Biochemist: The binder covers a stretch of β-sheet, with nearby loops and a helix, on a SnoaL-like domain-containing protein from Pseudomonadota.

The target is: MRNTLRNFSFILLCATAGMVQAADDAKAVVEGYMAAWNAHDVDKAASFLAEDAVYFDATVGTPQKGRVAARDNVIKVFVGAVPDLTWKMTSEPIVSPDGIAFQWEFAGNNSGAWSAETPATNKPLKFEGVSFVRVKDGKITYQGDYYDALGFNKQLGW

The starting minibinder is: GKSYSELEDEVDRKREREFDKIKDEVLEEAENDPNFTAEEFIEEMNEKMDKLLKELQAMLAEAAAQ

This is the structural model for those sequences.
Amino acid sequence: MRNTLRNFSFILLCATAGMVQAADDAKAVVEGYMAAWNAHDVDKAASFLAEDAVYFDATVGTPQKGRVAARDNVIKVFVGAVPDLTWKMTSEPIVSPDGIAFQWEFAGNNSGAWSAETPATNKPLKFEGVSFVRVKDGKITYQGDYYDALGFNKQLGW
Amino acid sequence: GKSYSELEDEVDRKREREFDKIKDEVLEEAENDPNFTAEEFIEEMNEKMDKLLKELQAMLAEAAAQ
């Protein structure tokens, strides 16, 4: 075993393995995060966000600064309004040093209220979008969700 | 002319088609840039989506003015 690898070949393999491992780790974080959304577990999904994460959602329209704001103003709102939601990738993620971009589909039924002032419509939702997610040290530091907010509103009769 | 309902259907079809194109364009730009950043992605999506929104609003406003 000891003599079957040259030192520089081992170093090169470790360097390339390290880069592949970092990309795989970021994809695993995003996959686990999406699985928590699909389990409708608000606190579990929020636990994937860094404490200072920024979350932009096209319908909310204002970047939510911090894990708590993202949890309460995006994750909790969508999981509450669409308690049977599914959220799945529809493209291979595109990985860069700064993050991961991917296309997705969101579907479910609006059987929960959006707020005290905005009741459930009981209408189905199904729409596609794209996200950019930055992962650092096993946590999401930025998430931007971009989709057709006008189409979203029209599906709900708004 | 077209009824308002027919124009709304036209706007919906254009919106869906153009949003799909924007998604493909921005993802392709990200794929072709080995160092794309969150800021670049955000800027491209916002710019293209705002332009589409303005075009659709103009279509509906023109029809309502007649």
């Amino acid at each position: 075993m000891r003599n079957t690898l040259r030192n520089f070949s081992f170093i090169l393999l470790c360097a390339t393995a390290g880069m592949v491992q970092a990309a795989d780790d970021a994809k695993a974080v995003v996959e686990g995060y999406m699985a928590a959304w699909n389990a409708h577990d608000v606190d579990k999904a929020a636990s994937f966000l860094a404490e200072d994460a920024v979350y932009f959602d096209a319908t909310v329209g204002t970047p939510q600064k911090g894990r708590v704001a993202a949890r309460d103003n995006v994750i909790k709102v969508f999981v509450g309004a669409v308690p049977d939601l599914t959220w799945k990738m529809t493209s291979e993620p595109i990985v860069s040093p700064d993050g991961i971009a991917f296309q997705w589909e969101f579907a479910g039924n609006n059987s929960g209220a959006w707020s005290a002032e905005t009741p459930a419509t009981n209408k189905p939702l199904k729409f596609e979008g794209v996200s950019f997610v930055r992962v650092k040290d096993g946590k999401i530091t930025y998430q931007g969700d971009y989709y057709d907010a006008l189409g979203f509103n029209k599906q709900l009769g708004w | 002319g077209k009824s308002y309902s027919e124009l709304e259907d036209e706007v919906d079809r254009k919106r869906e088609r153009e949003f799909d194109k924007i998604k493909d364009e921005v993802l392709e730009e990200a794929e072709n840039d080995p160092n794309f950043t969150a800021e670049e992605f955000i800027e491209e999506m916002n710019e293209k989506m705002d332009k589409l929104l303005k075009e659709l609003q103009a279509m509906l406003a023109e029809a309502a003015a007649q």

What does that surface offer?

Structural biologist: A largely hydrophobic patch, including the target's Ile94, Ala101, Val130, Phe132 and Tyr146, bordered by charged residues. The binder lays two helices and their connecting loop across it. Every structure and outcome here is a computed prediction, untested by experiment.

Biochemist: Take each variant against the incumbent, the best design so far. Does F19M, in the first helix, strengthen predicted binding?

Structural biologist: Yes, greatly, and it becomes the incumbent. Like phenylalanine, methionine rests against the target's Tyr147 and Asp148. Elsewhere, the binder's Lys23 trades its salt bridge with target Glu128 for a hydrogen bond to that residue's backbone, binder Thr37 reaches target Asp98, and binder Asn46 hydrogen-bonds to target Tyr146. The flexible side chain may let the helices settle better.

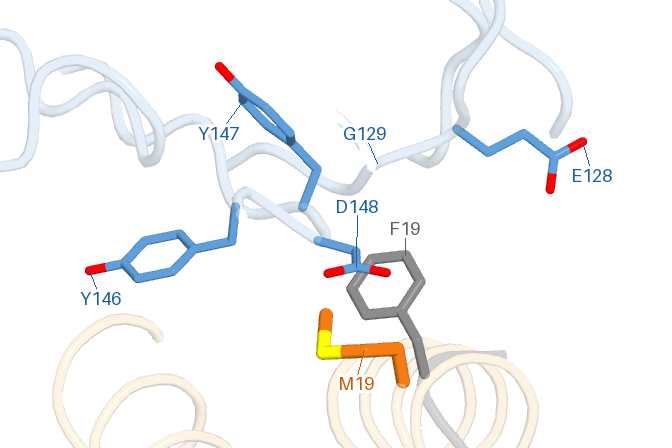
F19M near the target's Tyr147 and Asp148, with the old side chain gray, the new one orange and target residues blue. Throughout, dashed lines are the polar contacts of just the one model drawn; the text follows the consensus of the predictions, so the two can differ.

Biochemist: Would K23I, one turn along, count as affinity-maturing?

Structural biologist: No, it sharply erodes predicted affinity. Isoleucine keeps the target's Gly129 and Val130 and adds Gln103, but cannot hydrogen-bond to the Glu128 backbone. The binder's Leu27 also loses target Ala101 and Phe102. Lysine's polar tip probably helps hold this helix in place.

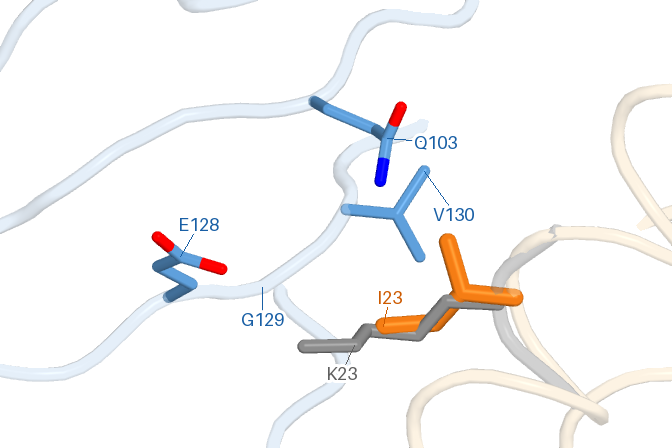
K23I with the target's Gln103, Glu128, Gly129 and Val130.

Biochemist: For K21E, in the same helix, which way does binding move?

Structural biologist: Downward: modelled binding deteriorates. Neither side chain steadily touches the target. The binder's Thr37 and Asn46 lose their new contacts, but nothing local explains why.

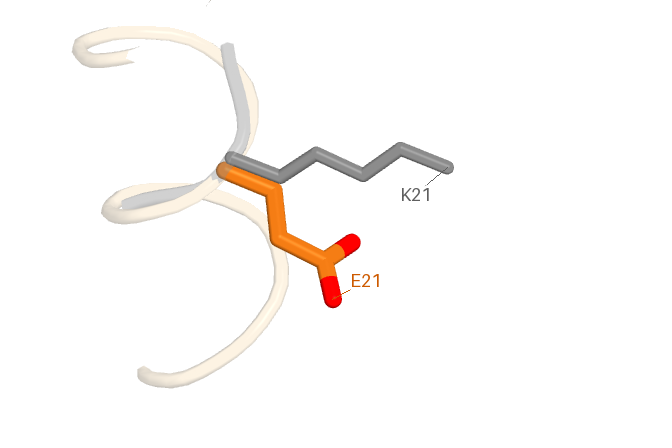
K21E, with no target residue close enough to draw.

Biochemist: Does M49E, in the second helix, strengthen binding?

Structural biologist: No, predicted binding gets much weaker, and the binder's placement becomes uncertain. Methionine lies against the target's Tyr146, and a carboxylate is probably costly to shield from water beside that ring.

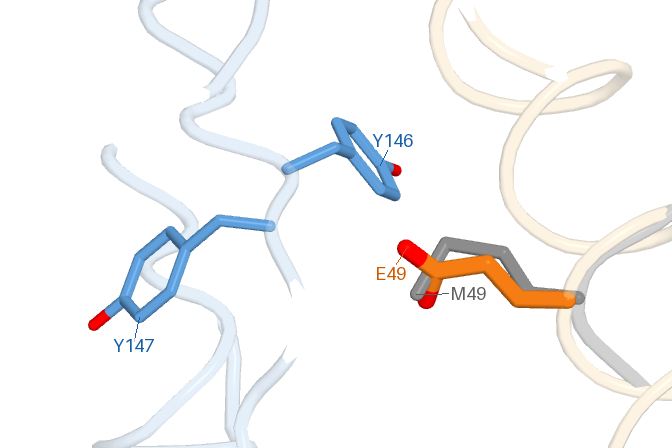
M49E laid onto the incumbent's pose, beside the target's Tyr146 and Tyr147.

Biochemist: Would E31K together with I42H mature affinity?

Structural biologist: Yes, predicted affinity improves, and both mutations carry forward. Lys31, in the binder's first helix, touches target Ile94 as glutamate does. In the second helix, isoleucine simply leans on target Tyr142, whereas histidine meets Phe56 and Tyr146 and hydrogen-bonds to both tyrosines, although binder Asn46 loses its bond to Tyr146. A polar ring plausibly suits this aromatic corner, but neither mutation is tested alone.

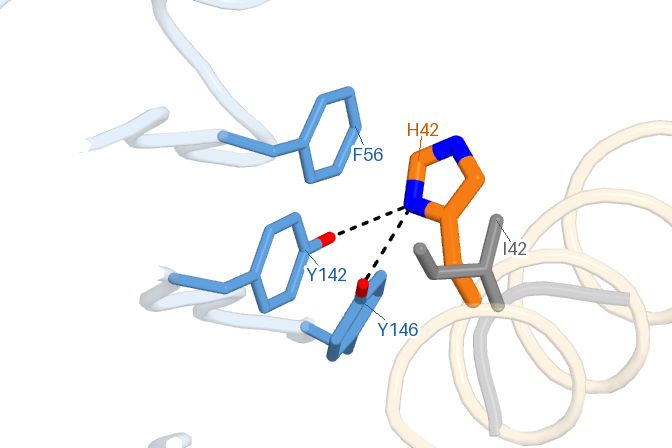
I42H with the target's Phe56, Tyr142 and Tyr146.

Biochemist: In which direction does F41R, next door, take binding?

Structural biologist: Steeply downward in the prediction, with no reliable binding arrangement. The binder's Phe41 sits centrally, against the target's Ala101, Val130, Ser131, Phe132 and Tyr146. Arginine would presumably bury a charge there with nothing to balance it.

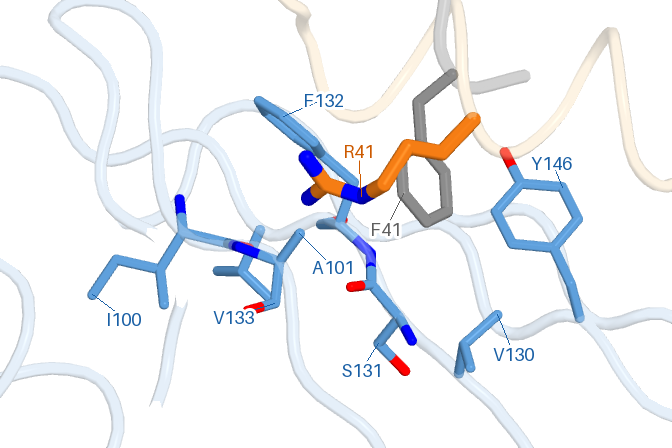
F41R laid onto the incumbent's pose, among the target's Ala101, Val130, Phe132 and Tyr146.

Biochemist: Does R15I with F41N strengthen binding?

Structural biologist: No, computed binding is far weaker, and the binder again finds no convincing position. Arg15, in its first helix, contacts target Leu150 and forms a salt bridge with Asp148, which isoleucine cannot do. Asparagine is small and polar for Phe41's hydrophobic seat. Either change could be responsible.

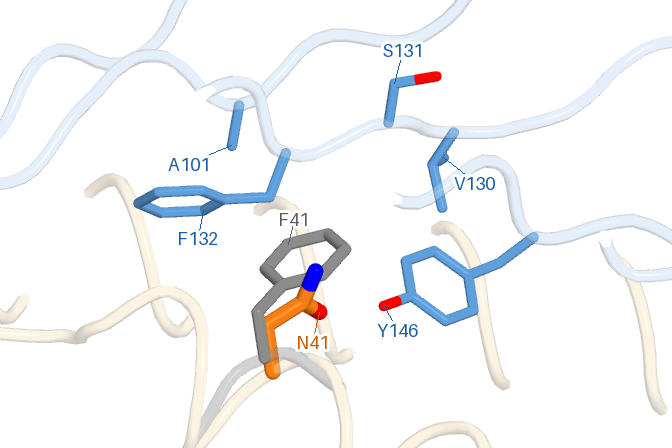
F41N laid onto the incumbent's pose, near the target's Ala101, Val130, Phe132 and Tyr146.

Biochemist: Would A38V with E39R, at the start of the second helix, be affinity-maturing?

Structural biologist: No, predicted affinity erodes badly. Valine keeps alanine's backbone hydrogen bond to target Asp98 and its contacts with Phe132 and Tyr142, and also touches Arg134. The binder's Glu39, though close to the like-charged Asp98, forms a salt bridge with Arg134, while arginine finds no steady partner. The lost bridge, crowding by valine, or both may be the cause.

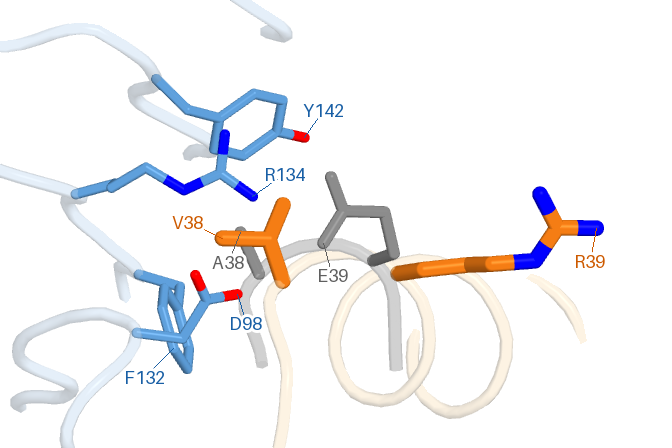
A38V and E39R with the target's Asp98, Phe132, Arg134 and Tyr142.

Biochemist: Which way does binding go with D12E, early in the first helix?

Structural biologist: Neither way appreciably, in the prediction, so the incumbent stays. Both acids form a salt bridge with the target's Lys154, whose flexibility probably accommodates the extra length.

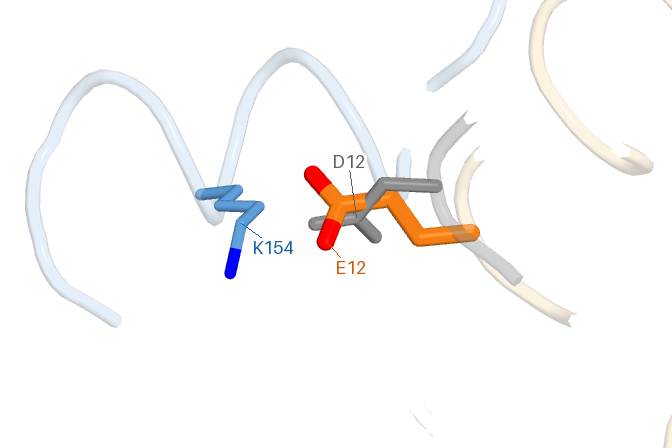
D12E beside the target's Lys154.

Biochemist: Does E44A, in the second helix, strengthen binding?

Structural biologist: Yes, predicted binding strengthens, and this is the new incumbent. Neither residue steadily contacts the target. The binder's Met19 regains target Tyr147, lost with E31K and I42H, while binder Met49 leaves Tyr146 and Tyr147. Alanine may stabilize the helix, but the contacts offer no clear explanation.

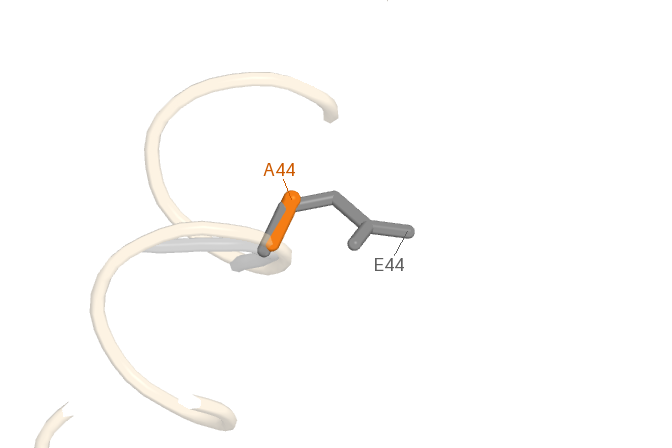
E44A, with no target residue within drawing range.

Biochemist: Would L27A, in the first helix, mature affinity?

Structural biologist: No, expected affinity falls a long way. Leucine spans the target's Ile94, Ala101, Phe102 and Val130, while alanine only grazes Ile94. That likely leaves a hydrophobic gap, which new contacts elsewhere fail to offset.

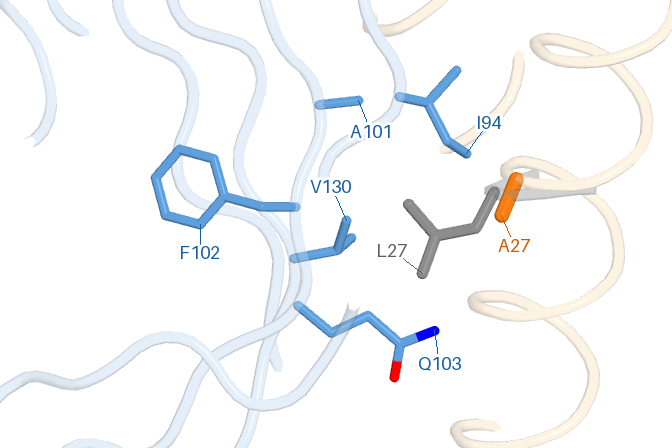
L27A with the target's Ile94, Ala101, Phe102 and Val130.

Biochemist: And the direction for L27M?

Structural biologist: No real change is predicted, and leucine stays. Methionine covers the same target residues and adds Gln103. Taken with the alanine result, this suggests that the position needs hydrophobic bulk more than one exact shape.

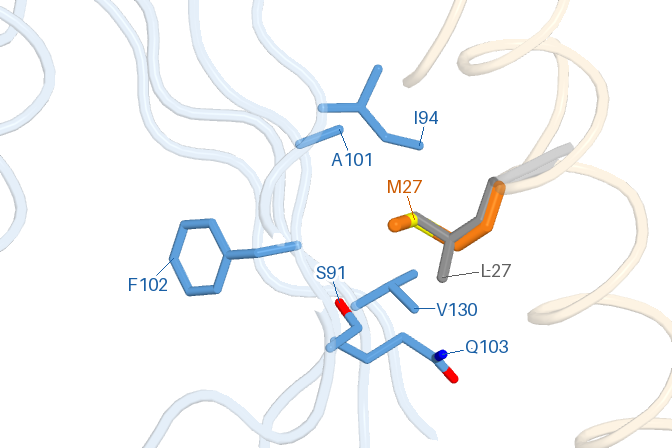
L27M with the target's Ile94, Ala101, Phe102, Gln103 and Val130.

Biochemist: Does the adjacent E28Q strengthen binding?

Structural biologist: No, modelled binding stays about the same, so it is not kept. Neither side chain holds a contact with the target, and the charge seems to matter little.

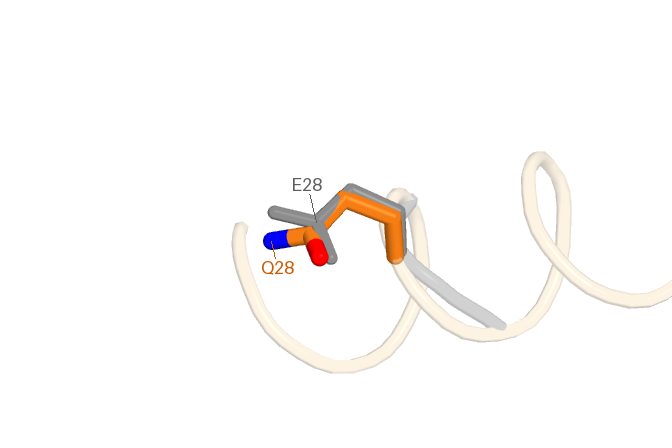
E28Q, with no target residue near enough to show.

Biochemist: Would D12N with M45L be affinity-maturing?

Structural biologist: No, the pair erodes predicted affinity. Asparagine still touches the target's Lys154 but loses the salt bridge. Leucine, in the second helix, keeps methionine's contacts with target Val130 and Tyr146, while binder Met19 slips off Tyr147. The missing charge is a plausible cause, though leucine's branched shape could contribute.

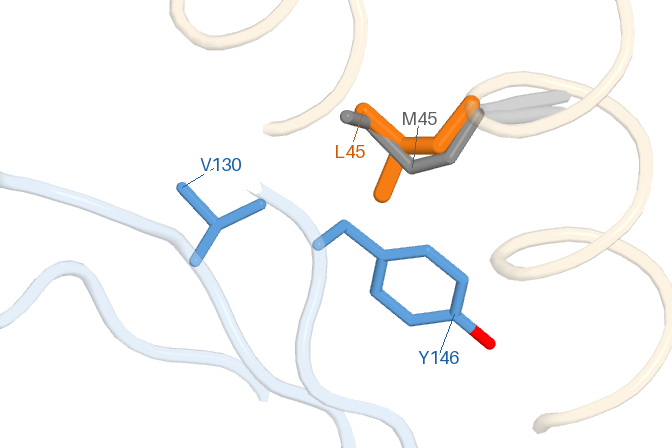
M45L against the target's Val130 and Tyr146.

Biochemist: For K31R with F41W, which way does binding shift?

Structural biologist: Far downward, by the prediction. Arginine touches the target's Ile94 as lysine does, and tryptophan has the same neighbors as phenylalanine, so the contacts don't explain it. The larger ring may fit poorly, but its effect cannot be separated from arginine's.

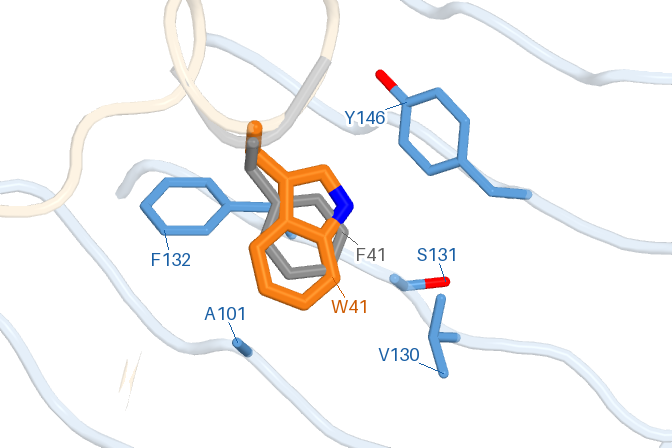
F41W among the target's Ala101, Val130, Ser131, Phe132 and Tyr146.

Biochemist: Does E16K, in the first helix, strengthen binding?

Structural biologist: No, computed binding is about level, and the incumbent stands. Neither residue engages the target steadily, which may be why reversing the charge is tolerated.

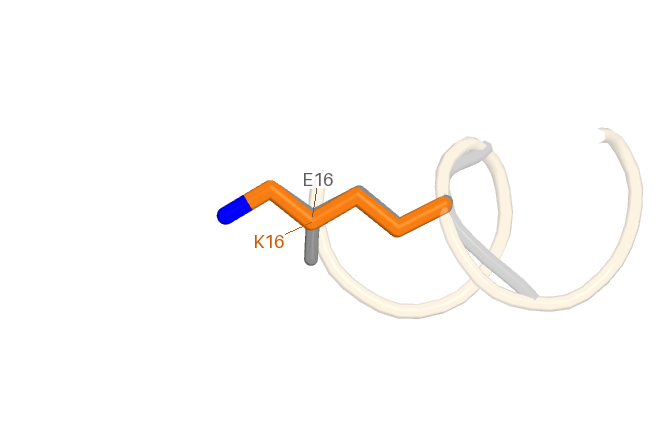
E16K, with no target residue close enough to appear.

Biochemist: Which design is best overall?

Structural biologist: The one carrying F19M, E31K, I42H and E44A. It is predicted to bind far better than the start, with a confidently modelled interface.

Its sequence is: GKSYSELEDEVDRKREREMDKIKDEVLEEAKNDPNFTAEEFHEAMNEKMDKLLKELQAMLAEAAAQ

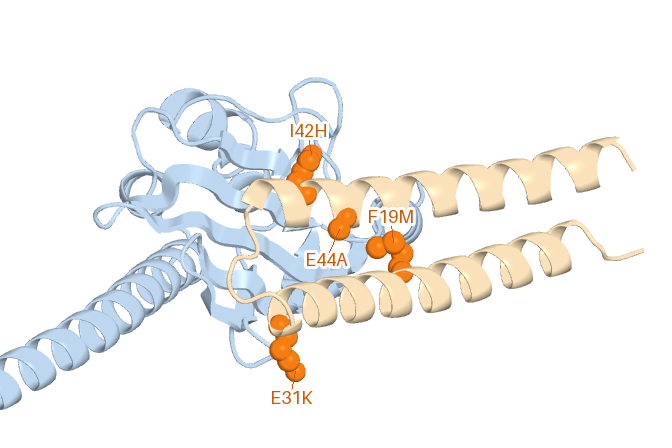
The final complex, with the target pale blue, the binder pale orange and the side chains that differ from the start as orange spheres.

Biochemist: So what does this target want from a binder?

Structural biologist: The predictions favor a well-filled hydrophobic center. That means the binder's Phe41 over target Val130 and Phe132, leucine or methionine at binder position 27 over Ile94 and Ala101, and the binder's Met45 beside Tyr146. Methionine is preferred to phenylalanine at binder position 19. Histidine at 42 suits the target's tyrosines, though its support comes from a paired change.

Around that center, they favor the binder's Lys23 bonding to the target's Glu128 backbone, and the backbone of binder Phe36 and Ala38 bonding to target Ser96 and Asp98. With less certainty, they favor complementary charges: an acid at binder position 12 for target Lys154, binder Arg15 for Asp148, and binder Glu39 for Arg134.

They argue against shrinking binder residue 27, putting isoleucine at 23 or glutamate at 49, and replacing Phe41, since every variant that does so fares much worse. Binder positions off the interface also deserve care, as the predictions favor alanine over glutamate at 44 and lysine over glutamate at 21.